Binder variants against an XRE family transcriptional regulator

The target, an XRE family transcriptional regulator from Enterobacteriaceae (possibly one domain of it): MQLNDFLKAGGPKIRKALEQHLGISKSYLSQLATGRAAISPSRCIVIETFTDGKVSRSDMRPSDWAEIWPDYKPKNNTTVQEETD

The starting design, a 68-residue minibinder: SEAEEWAEYLAEEVEDEAKVAESPEALLEMVDGAFADFVSMYRDKFSEKEFKEIYRVMMRAYEREVNQ

The site on the target includes N4, L7, K8, P12, R15, K16, E19, K26, S27 and T34 in helices, and G11, S25 and R36 in loops. All structures and binding outcomes here are computed predictions, not laboratory measurements. Substitutions are always in the binder, and each design is made from and compared with the best so far, called the working design.

1. The first design combines E13M and E17D in helix 1 with M41D in helix 2. On the target, K26 lies against the binder's E13, while S27 and K8 only graze its E17 and M41, respectively. Is this design predicted to bind less or more avidly than the start? More avidly. M13 still rests on target K26, D17 hydrogen-bonds to target S27 and D41 settles against target K8, although binder Y9 loses a hydrogen bond to target R15. The credit cannot be divided, and all three substitutions enter the working design.

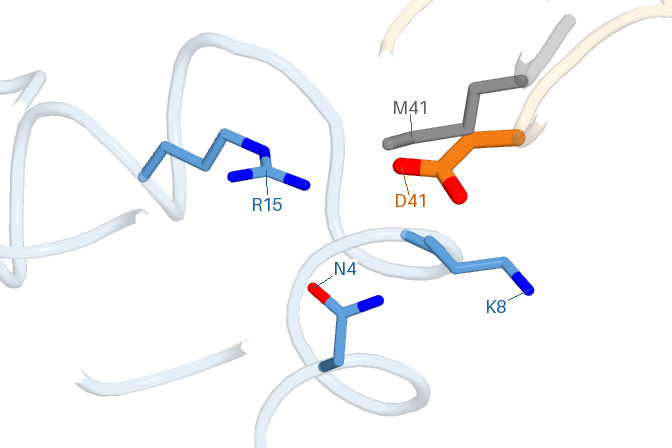
M41D near target N4, K8 and R15, with the old side chain gray, the new one orange and target residues blue. Here and below, any dashes link polar atoms that lie close in one sampled model; the text counts only contacts that most of the models share.

2. Next come W6H and Y9N in helix 1, with D37Q in helix 2. W6 covers target G11, P12 and R15; Y9 lies across target P12, R15, E19 and K26, hydrogen-bonding to E19; and D37 forms a salt bridge with target R36. Is this design worth pursuing? No, it is predicted to bind far worse, and it cannot be placed reliably on the target. Losing the large aromatic side chains is a plausible cause, though no substitution is isolated.

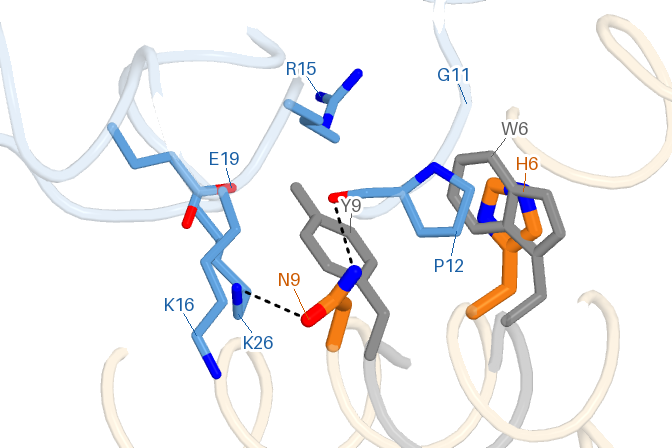
Y9N and W6H, with target G11, P12, R15, K16, E19 and K26.

3. D37L alone replaces the aspartate paired with target R36 by a hydrophobic side chain. Would you expect it to raise or lower binding? Raise it, most likely. L37 only brushes target S30 and R36, so the contacts do not explain the gain. The working design takes on L37.

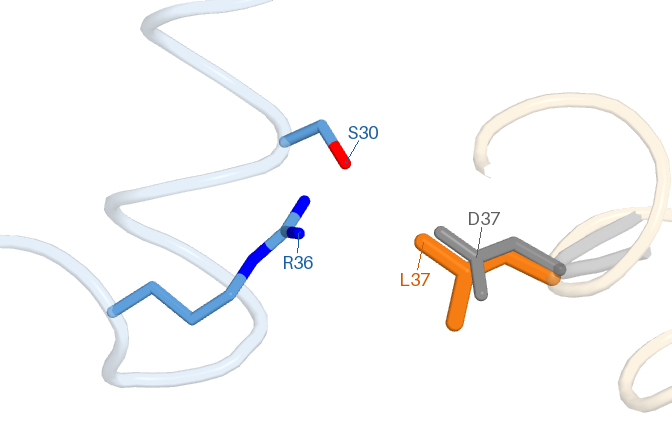
D37L beside target S30 and R36.

4. Consider E5D in helix 1 with D41N and Y42H in helix 2. E5 grazes target P12 and K13, while D41 and Y42 both lean on target K8, with Y42 hydrogen-bonding to its backbone. Should this design bind less or more avidly? Less avidly, the prediction says. D5 skims target P12, N41 stays on target K8 and bonds to N4, and binder L37 now meets target T34. H42, however, loses the backbone bond and hardly reaches K8, which may outweigh the added contacts.

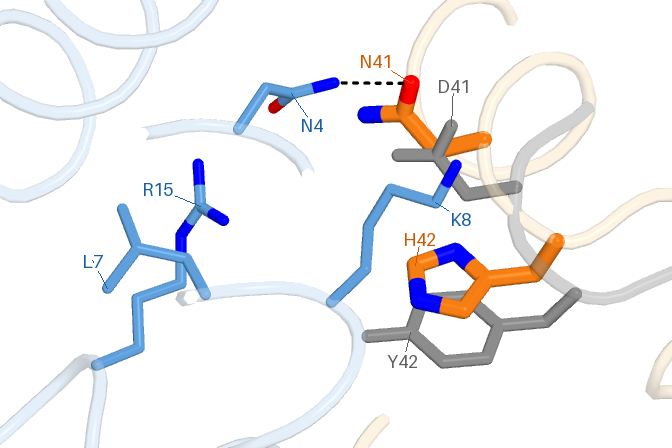
D41N and Y42H, with target N4, L7, K8 and R15.

5. E5Y, Y9F and L37Q arrive together. E5 and L37 touch the target only lightly, whereas Y9 spans target P12, R15, K16, E19 and K26 and hydrogen-bonds to E19. Is this a design to pursue for binding? No, its computed binding is far worse, and no dependable pose emerges. Phenylalanine keeps the ring but lacks the hydroxyl, so the bond to E19 may matter, although the other substitutions could share the blame.

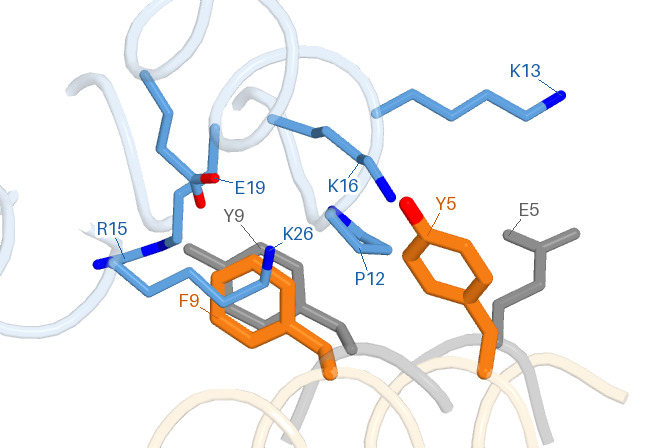
Y9F and E5Y, with target P12, K13, R15, K16, E19 and K26.

6. L37Y puts an aromatic ring where leucine just reaches target S30 and R36. Relative to the working design, is binding expected to rise or fall? To rise. Y37 lies against target T34 and R36 and hydrogen-bonds to R36. Tyrosine probably suits this spot because it offers both a broad surface for packing and a polar group. Y37 is carried forward.

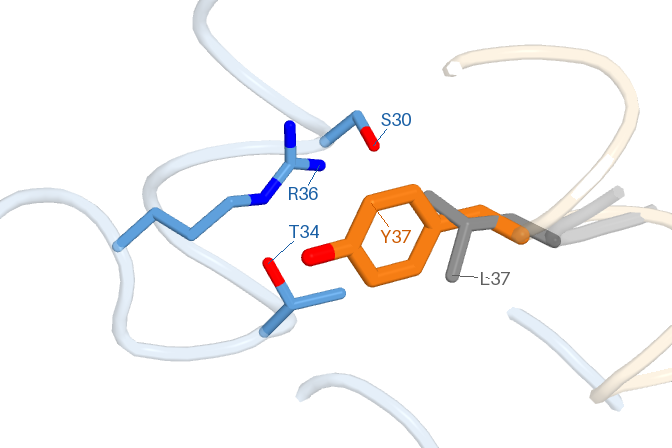
L37Y beside target S30, T34 and R36.

7. Now take D16E in helix 1 with Y37D and D41M. D16 grazes target K26, Y37 engages target T34 and R36, and D41 hydrogen-bonds to target N4 while resting on K8. Does the modelled design bind less or more avidly? About equally, so the working design stands. E16 gains a salt bridge and a backbone hydrogen bond with target K26, D37 pairs with target R36, and M41 contacts target K8 without bonding to N4. Gains and losses may be cancelling.

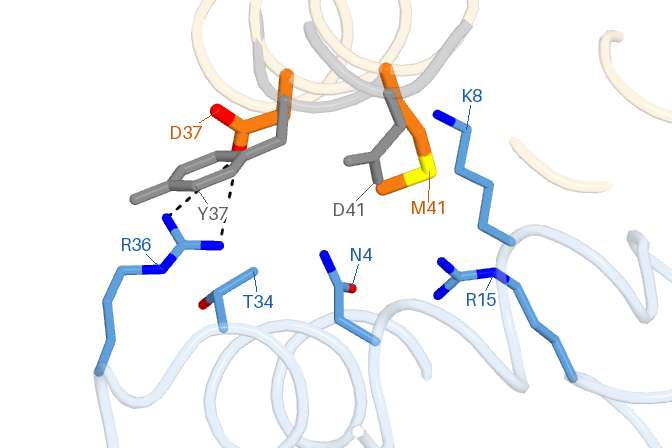
D41M and Y37D, with target N4, K8, R15, T34 and R36.

8. D41M by itself replaces the aspartate that meets target N4 and K8. Is it worth pursuing? No, predicted binding is far worse. M41 makes a backbone hydrogen bond with K8, but the bond to N4 is gone and binder Y37 loses its hold on target R36. A short, acidic side chain beside the lysine may help seat helix 2 so that Y37 can reach its partner.

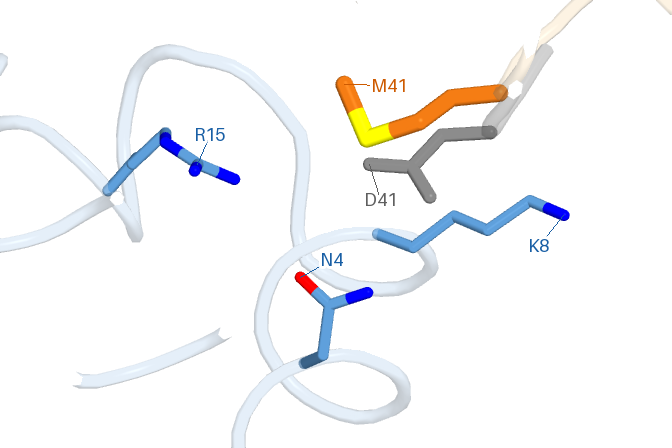
D41M near target N4, K8 and R15.

9. Y37E exchanges the ring lying on target T34 and R36 for a negative charge. Would that be expected to raise or lower binding? Lower it, most likely. E37 forms a salt bridge with R36 and a hydrogen bond to target S30, but the ring's packing disappears, as does the bond from binder D41 to target N4. Charge pairing seems a poor replacement for the fit of tyrosine here.

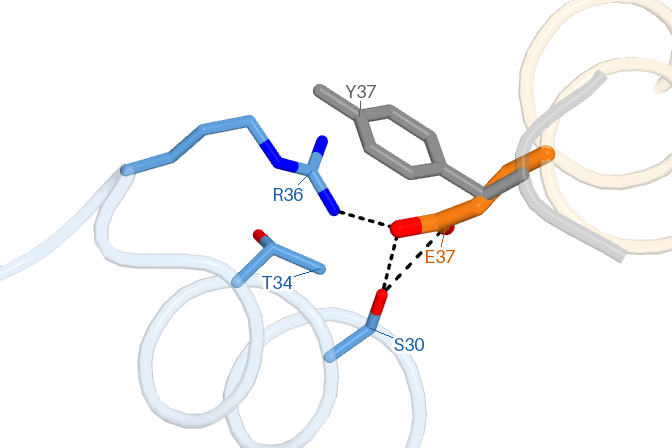
Y37E beside target S30, T34 and R36.

10. Y9I places a branched aliphatic side chain where tyrosine spans target P12, R15, K16, E19 and K26. Can you tell whether this design binds less or more avidly? Far less avidly in the prediction, with no trustworthy placement on the target. This single substitution shows the importance of Y9. Isoleucine presumably lacks the reach and flat face of the ring, and its side chain cannot hydrogen-bond to E19.

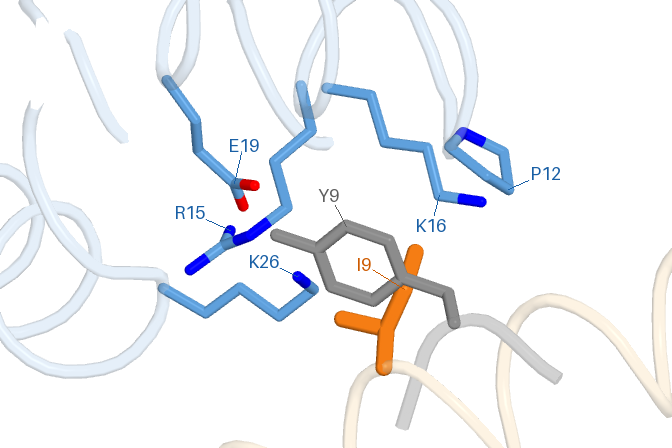
Y9I with target P12, R15, K16, E19 and K26.

11. D41W brings a bulky indole to the position that contacts target N4 and K8. Is this design worth taking further? No, it is computed to bind far worse. W41 lies against both residues and makes a backbone hydrogen bond with K8, yet binder Y37 comes away from target R36, just as with D41M. A large, uncharged residue may fit locally while disturbing the contact one helical turn away.

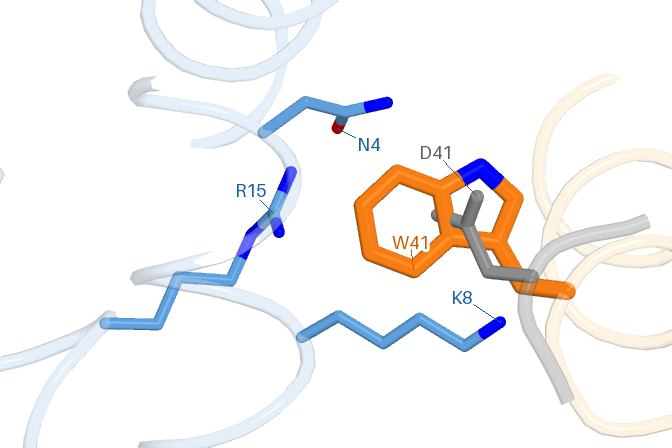
D41W near target N4, K8 and R15.

12. This design joins V20E, Y37E and D41M. V20, in helix 1, has no consistent target partner; Y37 meets target T34 and R36, and D41 meets target N4 and K8. Should predicted binding rise or fall? It falls steeply. E20 finds no lasting contact, E37 hydrogen-bonds to target S30, and M41 rests on K8. Y37E and D41M are each harmful alone, so they probably account for the drop.

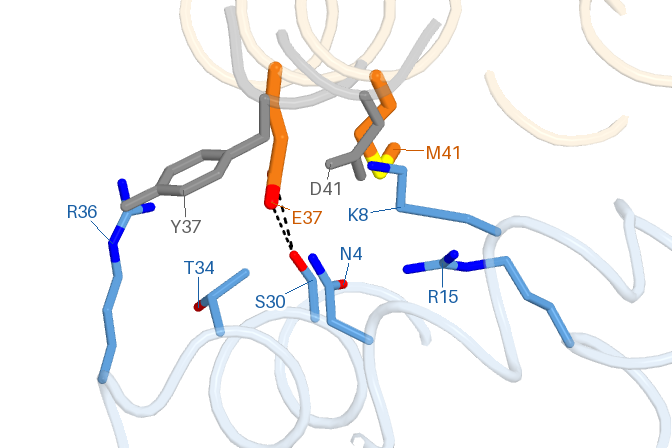
Y37E and D41M, with target N4, K8, S30, T34 and R36.

13. Y9F, D17N and Y42F each make a small chemical change. The original residues hydrogen-bond to the target's E19, S27 and K8 backbone, respectively. Is the design expected to bind less or more avidly? Far less avidly, and its pose is too uncertain to read contacts from. The missing tyrosine hydroxyls are likely suspects, especially as design 5 also contains Y9F, but neither design isolates that substitution.

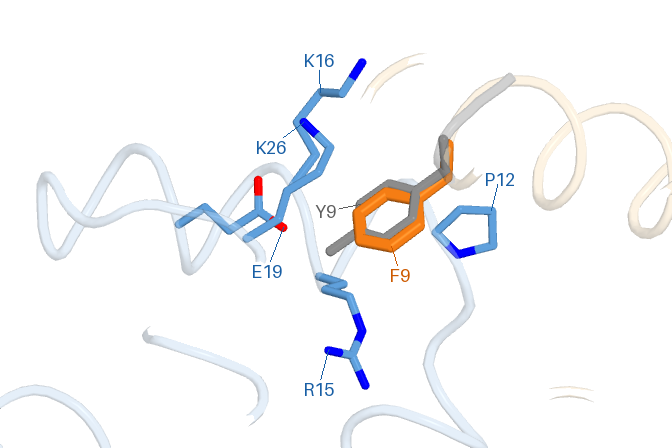
Y9F with target P12, R15, K16, E19 and K26.

14. D16E alone adds a methylene group to a side chain that scarcely reaches target K26. Is it worth pursuing? Yes, it is predicted to bind better. E16 lies along target S25 and K26, forming a salt bridge with the lysine and a hydrogen bond to its backbone. The extra reach apparently outweighs the nearby like charge of target E19, and may have offset the losses in design 7. E16 joins the working design.

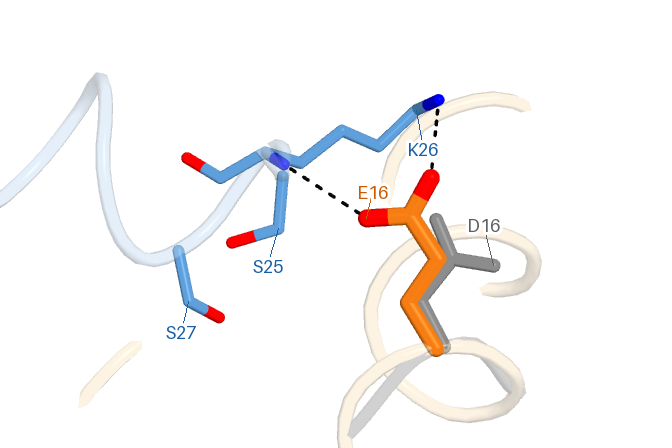
D16E beside target S25, K26 and S27.

15. Y9H, E12W and M13Q all fall in helix 1. Y9 covers the patch around target P12 and E19, E12 forms salt bridges with target K16 and K26, and M13 leans on that same K26. Would these substitutions raise or lower binding? Lower it greatly, by prediction, leaving no reliable pose. The result agrees with the other Y9 replacements, though losing the E12 salt bridges or the methionine could contribute.

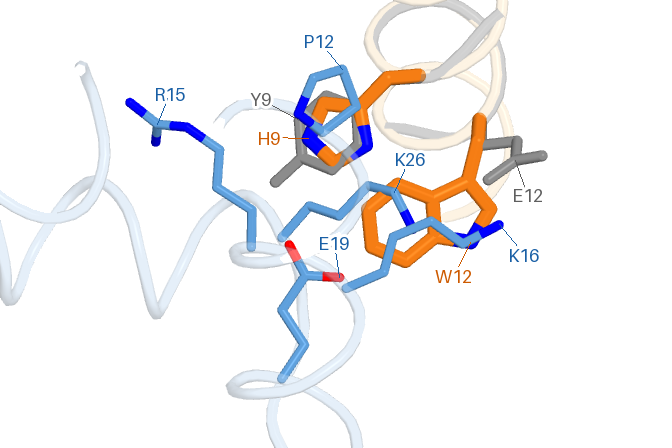
Y9H and E12W laid onto the earlier design's pose, with target P12, R15, K16, E19 and K26.

16. D32E, Y37D and D41M all fall in helix 2. D32 has no stable contact with the target, while Y37 engages target T34 and R36 and D41 engages target N4 and K8. Is modelled binding less or more avid? Less avid. E32 remains unengaged, D37 pairs with R36, and M41 sits on K8 with a backbone hydrogen bond. The loss is smaller than for D41M alone in design 8, suggesting that its cost depends on the surrounding residues.

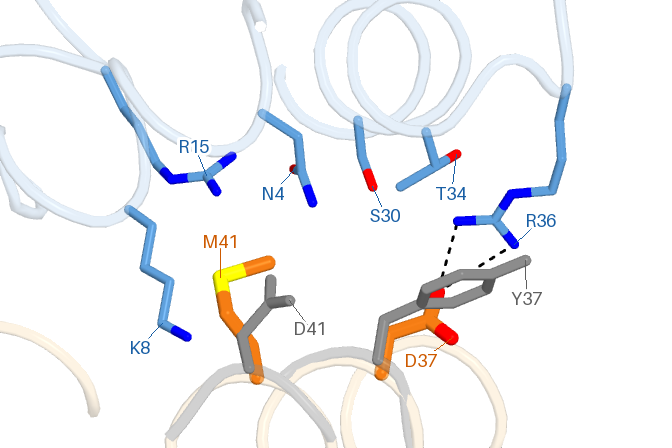
D41M and Y37D, with target N4, K8, S30, T34 and R36.

17. E16Q removes the charge from a residue that lies along target S25 and K26, pairs with K26 and sits near target E19. Is this design worth pursuing? Not for binding, which is predicted to stay about the same. Q16 keeps the packing and the bond to the K26 backbone, while both the salt bridge and the like-charge contact vanish. Length therefore seems to matter more than charge here. The working design keeps E16.

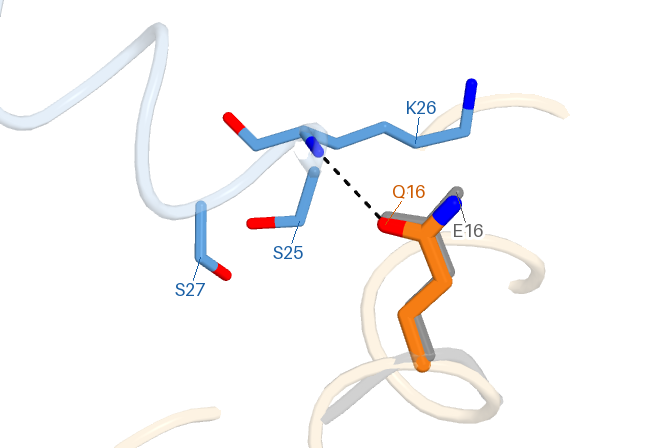
E16Q beside target S25, K26 and S27.

18. Y37N swaps the ring on target T34 and R36 for a short amide. Would you expect binding to go up or down? Down, most likely. N37 only skims target S30 and R36, and binder D41 loses its bond to target N4, as it does with Y37E. Positions 37 and 41 appear to support each other.

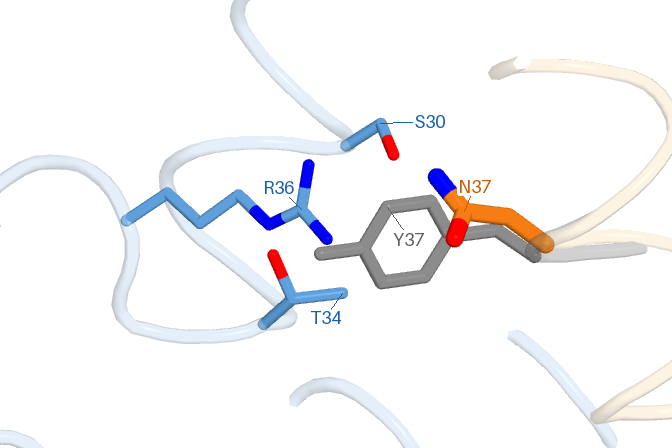
Y37N beside target S30, T34 and R36.

The best overall is design 14, which carries E13M, D16E, E17D, D37Y and M41D relative to the start. Its interface is confidently modelled, and its predicted binding is far better than that of the starting design.

Its sequence: SEAEEWAEYLAEMVEEDAKVAESPEALLEMVDGAFAYFVSDYRDKFSEKEFKEIYRVMMRAYEREVNQ

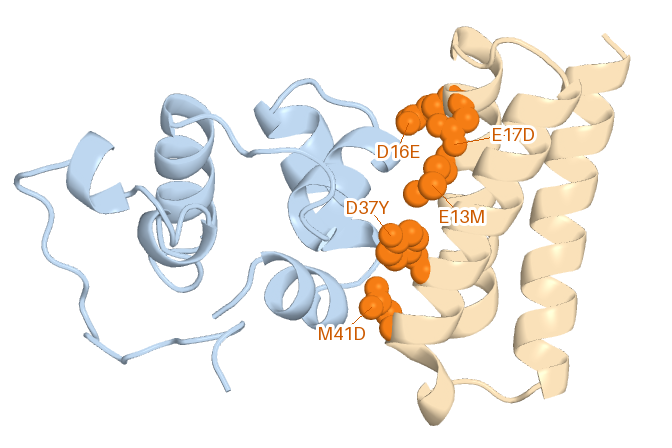
The whole final complex, with the target pale blue, the binder pale orange and side chains that differ from the start as orange spheres.

On binder helix 1, the predictions favor tyrosine at position 9, lying across target P12, R15, K16, E19 and K26 and hydrogen-bonding to E19. At position 16 they favor the reach of glutamate or glutamine toward target S25 and K26. The best design also has W6 over target G11, P12 and R15, E12 paired with target K16 and K26, M13 against that K26, and D17 bonded to target S27, although none of these is tested alone.

On helix 2, they favor tyrosine at 37 against target T34 and R36, and aspartate at 41 by target N4 and K8. Y42, bonded to the target's K8 backbone, also appears worth keeping, on evidence from combined substitutions only. The predictions argue against replacing Y9, putting a large hydrophobic residue at 41, or trading the ring at 37 for a small amide or an acid, even when that acid forms a salt bridge.